Editing an antibody Fv against a Rhodococcus TetR/AcrR family transcriptional regulator

The target is a TetR/AcrR family transcriptional regulator from Rhodococcus: MRGVEDEAGVPHGSARHYFENARGLIVEVVRHLLDGDLPRPGETPKQQVARWLGPESGRTRARYELIIASFHDPDLAVELVRGRDRFVDILVERGMTSSDATELVAALDGLVLDALLCRQAPETLDPEQTFKRFGAKFP

The starting Fv, numbered sequentially along each chain: VH: EVQLVESGAEVKKPGSSVKVSCKASGGSFSDYGISWVRQAPGQGLEWMGRINPATGATRYAQKFQGRVTITADESTSTAYMELSSLRSEDTAVYYCARLEFLGVTRPKMYWGQGTTVTVSS VL: QSALTQPASVSGSLGQSVTISCTGTSSDTGRYVIKSWYQQHPGKAPNLMIYDTDRASGVSNRFSGSKSGNTASLTISGLQAEDEADYYCSSLDDDGRQVFGGGTKLTVL

Computed backbone of the complex, before any changes:
Amino acid sequence: MRGVEDEAGVPHGSARHYFENARGLIVEVVRHLLDGDLPRPGETPKQQVARWLGPESGRTRARYELIIASFHDPDLAVELVRGRDRFVDILVERGMTSSDATELVAALDGLVLDALLCRQAPETLDPEQTFKRFGAKFP
Amino acid sequence: EVQLVESGAEVKKPGSSVKVSCKASGGSFSDYGISWVRQAPGQGLEWMGRINPATGATRYAQKFQGRVTITADESTSTAYMELSSLRSEDTAVYYCARLEFLGVTRPKMYWGQGTTVTVSS
Amino acid sequence: QSALTQPASVSGSLGQSVTISCTGTSSDTGRYVIKSWYQQHPGKAPNLMIYDTDRASGVSNRFSGSKSGNTASLTISGLQAEDEADYYCSSLDDDGRQVFGGGTKLTVL
């Protein structure tokens, strides 16, 4: 709890009350962040990844930090799973099976996370080309 | 705003085929799938299938596999559902529908007006 | 099997609350996920009310959805006469096929 207080910039000992009283606001902030991850009209997978790693890389980094935090916060975990499920739902509505869509989303997360870690230039990534060698199809 | 406009009512004989169209306007035609759902008189909803307009990929309900063909024409923003070997049990209202997500917690669904298909001898 | 079970009918008085249940089968190899609830008035196309547990755009906050395991519930509070309709749940199976429940007729007393 003290580490959370330091990260949030609040006085020591107050984070438990602040965290509990602001829980609804945190959920809404998470939902707003996750809305940005949804595919945009006409956007290719290459363009999506370039956006996530370029102009929106701050949001993408924040999402991975929230995923780690969710291991100890069930309400946060519910919201992160909801956002991931919506992306999966979009792929299924585009004709993928549920299992293929789930695996593709997981694989895209791996590619994005690795690119952030290695500071890979966004324009060098082409998820359709990268996964084509493994027989995957993007919708 | 997305709108779905279906073709007009049809009267068909048993053993024939019917092809219902669904023209989409507003939004991007290829970004979301189009589903077909039917409802016989006094009965519940039956999902028939879905197409990805961008790739042409389809998924059909097992009940209709082999009799239904769903296609899409990006140039006209129109999806089609063709049902062959018609029987009297195929008498129903046929809807096209599109589910879009305006945000993670903001689903929006659009429906056509429905096309009545009557199969009678 | 992806059959969804709903009660054939439910009833409630004006101003009360009613809950409609929907139970699907589960599979060790995949997830049947109850995804949506639809309202249908006679002679009209269905209307999406709830997706997962979220209200669709334009739907009154009197409608709420919840899920636990392979069961989903639609709750309608403050019943009004216009809530009298047929209600369908829907799920996706492991292959991405959609399935509707048999429907529940809501009568407002």

Every structure and binding effect here is computed by a predictive model, and none is measured.

The first mutant, VL D54→Q in CDR-L2, should bind the target less tightly than the starting design. The aspartate lies against target R82 and forms salt bridges with both R82 and R86, a helical turn apart. The model cannot place the glutamine reliably, so the loss of charge pairing is a likely explanation without being a firm one. The starting design remains the current lead.

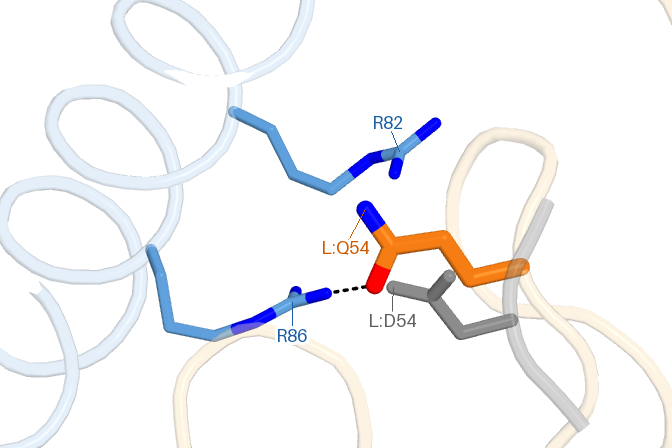
VL D54→Q, with the old side chain gray, the new one orange, and target R82 and R86 blue. Throughout, dashed lines are the polar contacts of just the one model drawn; some don't hold up in repeat predictions, and the text doesn't count them.

The predicted bottom line on VH R59→Q in CDR-H2 is unchanged binding. The arginine only grazes target G95 and T97, while glutamine settles against G95. Elsewhere, VH R50 trades a backbone hydrogen bond to target E93 for a salt bridge, and VH R106 loses its salt bridge with target D35. These changes may cancel out, and the edit is not kept.

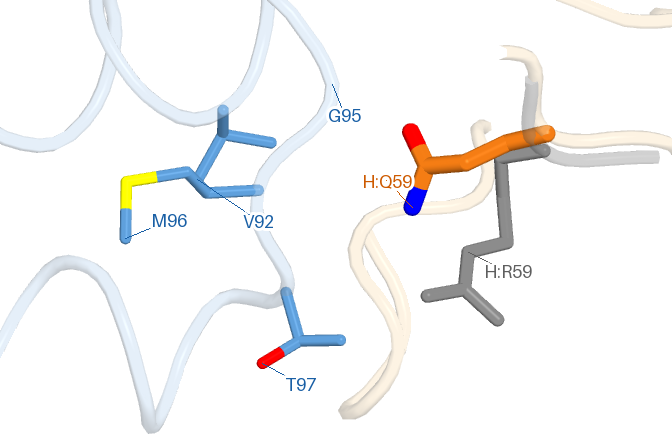
VH R59→Q beside target V92, G95, M96 and T97.

With VL D52→W in CDR-L2, the modelled complex appears less stable than the current lead. The aspartate's salt bridge with target R86 gives way to a ring that lies across target D85, R86 and D89 and hydrogen bonds to D89. However, the Fv shifts, and although VH A54 now reaches target K137, VH D31 loses its hold on target P41, G42 and R94. The bulky ring seems to gain local contacts at the expense of distant ones, and the aspartate stays.

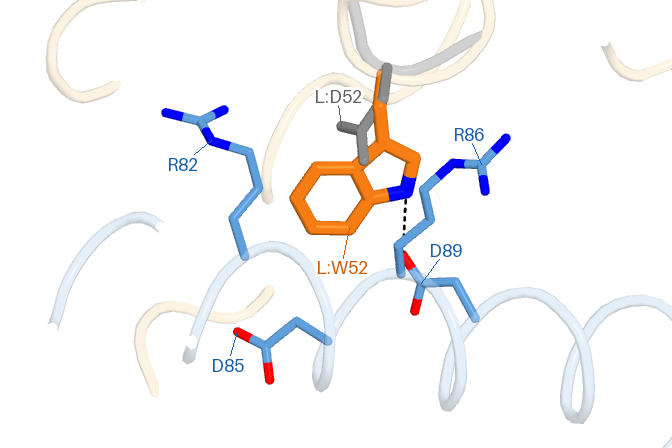
VL D52→W with target R82, D85, R86 and D89, the old binder overlaid on the new pose.

For VH N52→V in CDR-H2, the expected effect on affinity is beneficial. Asparagine rests against target R94 and hydrogen bonds to its backbone, whereas valine keeps only the packing. A few other contacts also go, including VH Y32 with target I90, so the contacts alone don't explain the gain. Possibly a less polar side chain suits the aliphatic stem of target R94. This mutant becomes the current lead.

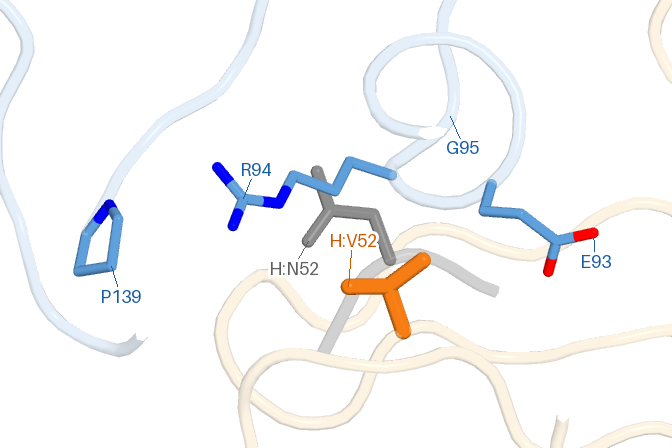
VH N52→V near target E93, R94, G95 and P139.

VH A54→G in CDR-H2 probably makes no difference to binding, according to the model. Both residues just brush target P139 at the end of the chain, so the methyl group apparently contributes little. The current lead keeps its alanine.

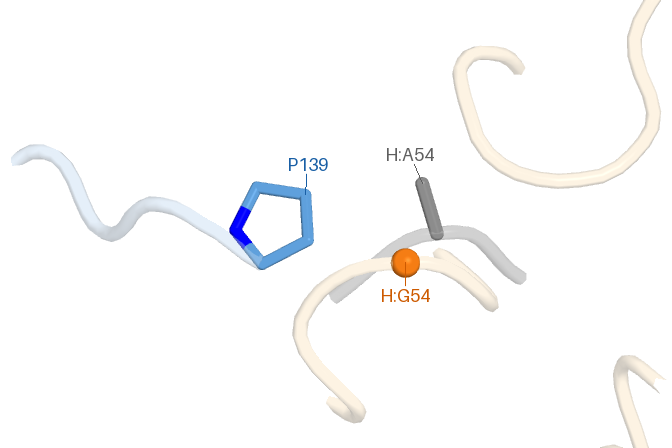
VH A54→G next to target P139.

The VL D52→S mutant is predicted to bind less tightly than the current lead. The aspartate leans on target R86 and forms a salt bridge with it, despite having the like charge of target D89 nearby. Serine makes no lasting contact. Since a small and a large neutral replacement both fare worse, the salt bridge seems to outweigh that repulsion, and the aspartate is retained.

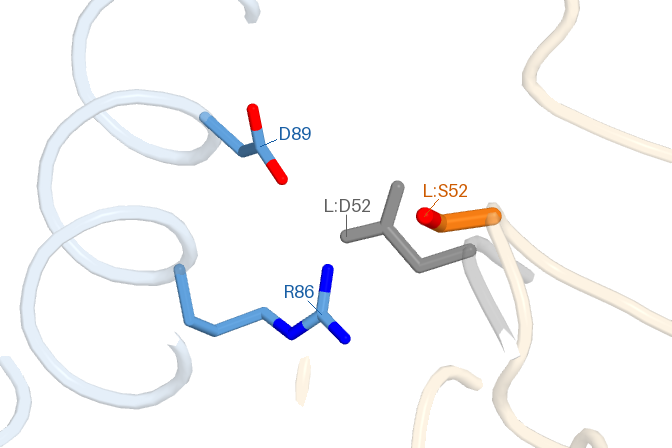
VL D52→S with target R86 and D89.

For VH R59→E + VL D94→A, the bottom line is poorer predicted binding. In the current lead, VH R59 hydrogen bonds to the backbone of target G95, and glutamate finds no steady partner there. In CDR-L3, VL D94 pairs backbone to backbone with target S98, while alanine only skims target T97 and S98. Either loss could be responsible, and neither edit goes forward.

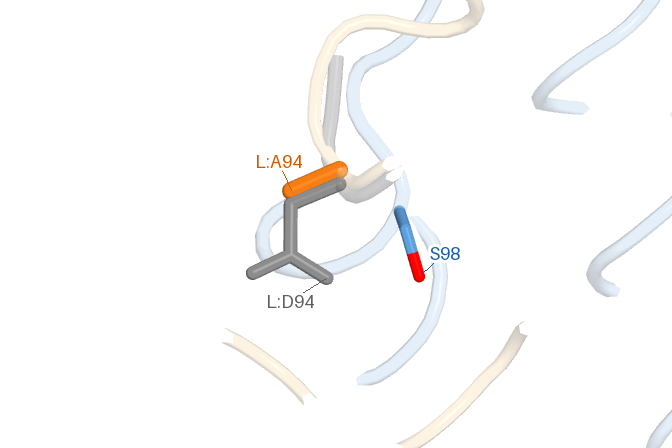
VL D94→A beside target S98.

Carrying VL D95→K in CDR-L3, the computed complex appears as stable as the current lead. The aspartate hardly reaches target T97, and the lysine holds on to nothing, though VH Y32 picks up a contact with target P41. Tolerance of a charge reversal suggests a peripheral position. The edit is left out.

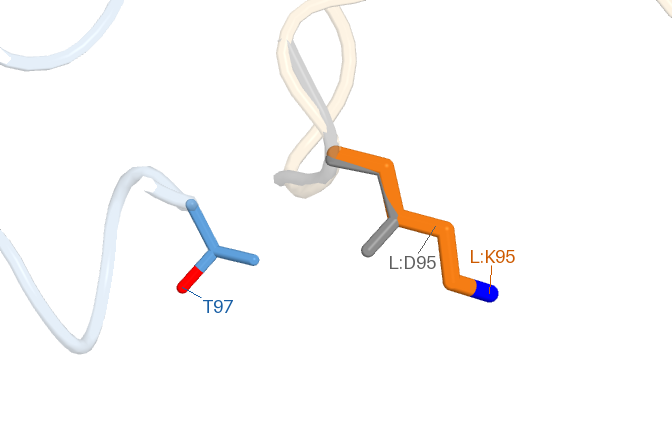
VL D95→K near target T97.

The predicted effect of VH V52→Y + VL Q98→R on affinity is beneficial. Tyrosine keeps valine's packing against target R94 and adds a hydrogen bond to it. In CDR-L3, a glutamine with no consistent contact becomes an arginine that forms a salt bridge with target E93. Nearby, VL D93 and D94 gain backbone hydrogen bonds to target S98 and S99 respectively, and VH R50 closes onto target V92. Both edits make chemical sense, but their contributions can't be separated. The pair enters the current lead.

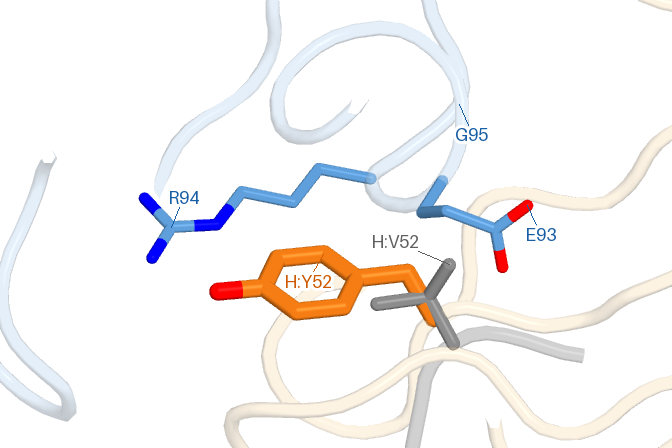
VH V52→Y with target E93, R94 and G95.

VH R50→G + VH V104→W is expected to impair binding severely. Glycine strips CDR-H2 of an arginine that lies against target V92 and E93 and hydrogen bonds to the V92 backbone. In CDR-H3, tryptophan keeps valine's backbone hydrogen bonds and much of its packing, adding target R31 and D35 but losing R82. VH F101 and VL Y51 also stop packing against target D89. The cause could be the missing arginine, the extra bulk against the target helices, or both. The pair is discarded.

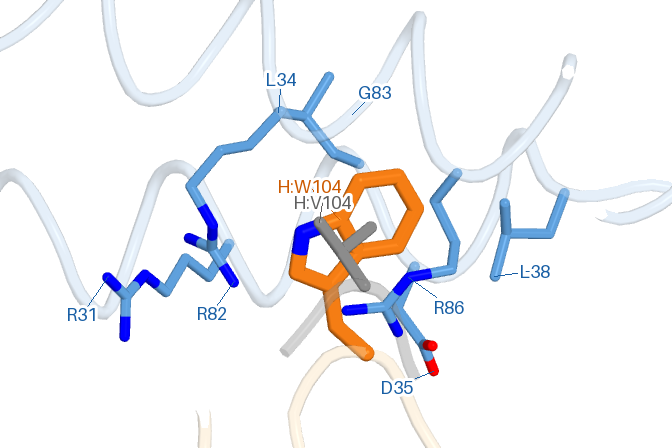
VH V104→W among target R31, L34, D35, L38, R82, G83 and R86.

The VH Y52→G + VL D54→E mutant should, by the model, bind far less tightly than the current lead. Glycine gives up tyrosine's packing and hydrogen bond with target R94. The glutamate keeps the negative charge but loses the salt bridge with target R82, landing near the acidic target D35 as the Fv moves. New contacts form, such as VL R31 with target D89, while VH D31, T55 and R59 lose contacts. With two edits and a changed pose, the blame can't be divided, and neither edit is kept.

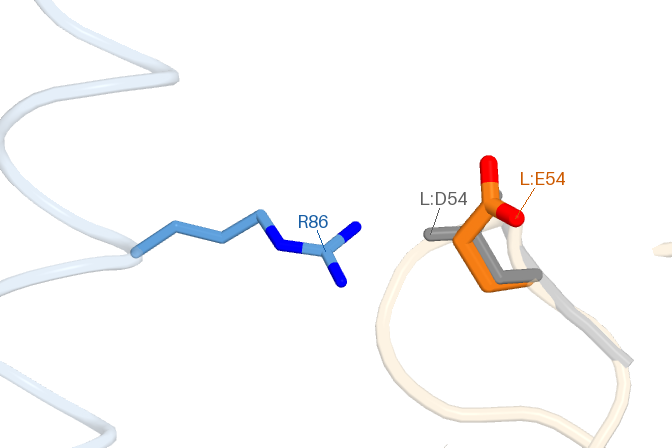
VL D54→E with target R86, the old binder overlaid on the new pose.

The bottom line on VL D94→S is that predicted binding is unaffected. Serine preserves the backbone pairing with target S98 and drops the one with S99. A contact made through the main chain plausibly has little need for the carboxylate. The current lead stays as it is.

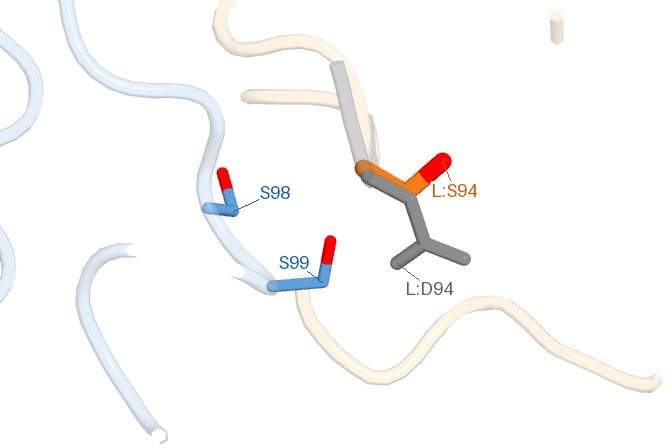
VL D94→S beside target S98 and S99.

With VH P107→T in CDR-H3, the modelled complex appears more stable than the current lead. Proline has no regular contact with the target, whereas threonine hydrogen bonds to target R86, as the backbone of VH G103 now does too. VH F101 gains packing with target E93 and VH V104 with target D35, although some packing on target L38 and R86 is lost. The hydroxyl probably helps directly, and removing the proline ring may let the loop settle around the arginine. This mutant becomes the current lead.

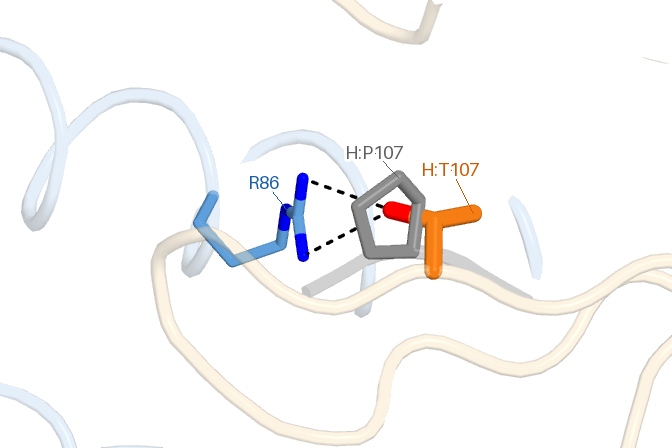
VH P107→T next to target R86.

For VH R59→Q + VH V104→D, the computed effect on affinity is detrimental. Glutamine replaces the hydrogen bond to target G95 with packing there and a bond to the backbone of target M96. Aspartate keeps valine's backbone hydrogen bonds but loses its packing against target L34, D35, R82 and G83, and puts a negative charge beside D35. VH R59→Q alone is neutral in the starting design, so the aspartate is the likelier cause, though the background differs. Both edits are dropped.

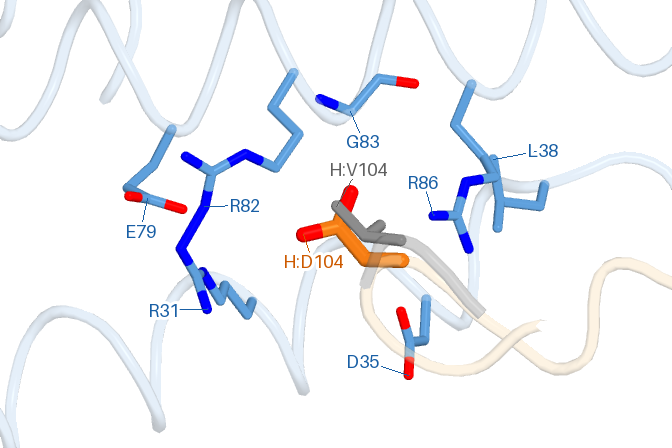
VH V104→D among target R31, D35, L38, E79, R82, G83 and R86.

VL T53→E in CDR-L2 probably makes no difference to predicted binding. Threonine sits at the edge of target R82, and glutamate forms no stable contact despite its complementary charge. Being near an arginine is apparently not enough, and the edit is not adopted.

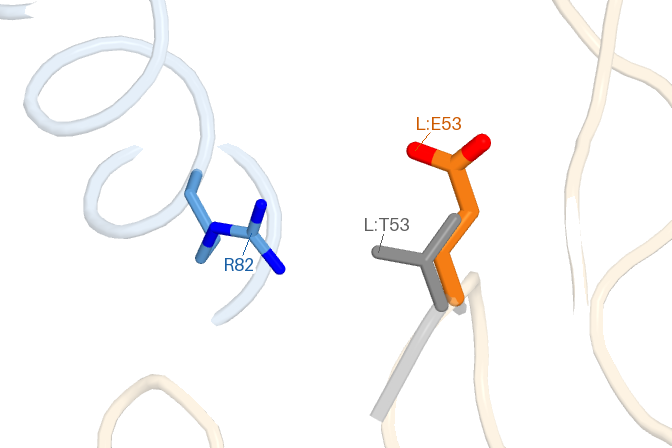
VL T53→E near target R82.

The best design overall carries VH N52→Y + VH P107→T + VL Q98→R. It is predicted to bind far better than the starting Fv, and its interface is modelled with confidence.

Its sequence is: VH: EVQLVESGAEVKKPGSSVKVSCKASGGSFSDYGISWVRQAPGQGLEWMGRIYPATGATRYAQKFQGRVTITADESTSTAYMELSSLRSEDTAVYYCARLEFLGVTRTKMYWGQGTTVTVSS VL: QSALTQPASVSGSLGQSVTISCTGTSSDTGRYVIKSWYQQHPGKAPNLMIYDTDRASGVSNRFSGSKSGNTASLTISGLQAEDEADYYCSSLDDDGRRVFGGGTKLTVL

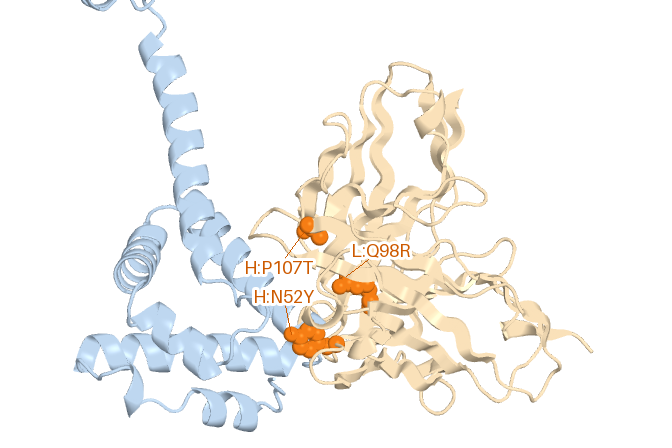
The final complex, with the target pale blue, the binder pale orange, and side chains that differ from the start as orange spheres.

The predictions favor a binder that matches the charges along the target helix from R82 to R94. That means aspartates at VL 52 and 54 near target R82 and R86, VL K35 and Y51 on target D89, and arginines at VH 50 and VL 98 on target E93. VH F101 lies along the same helix. At VH 52, the preference is for a side chain such as valine or tyrosine that can pack against target R94, although tyrosine is only tested together with VL R98.

In CDR-H3, the predictions favor a compact hydrophobic residue at VH 104, between target L34 and G83, and a small hydrogen-bonding residue at VH 107 for target R86. They argue against neutralizing either CDR-L2 aspartate. On the weaker evidence of paired edits, they also argue against glycine at VH 50 or 52 and a bulky or acidic residue at VH 104. The single edits at VH 54 and 59 and VL 53, 94 and 95 leave expected binding about the same, so those positions look more forgiving.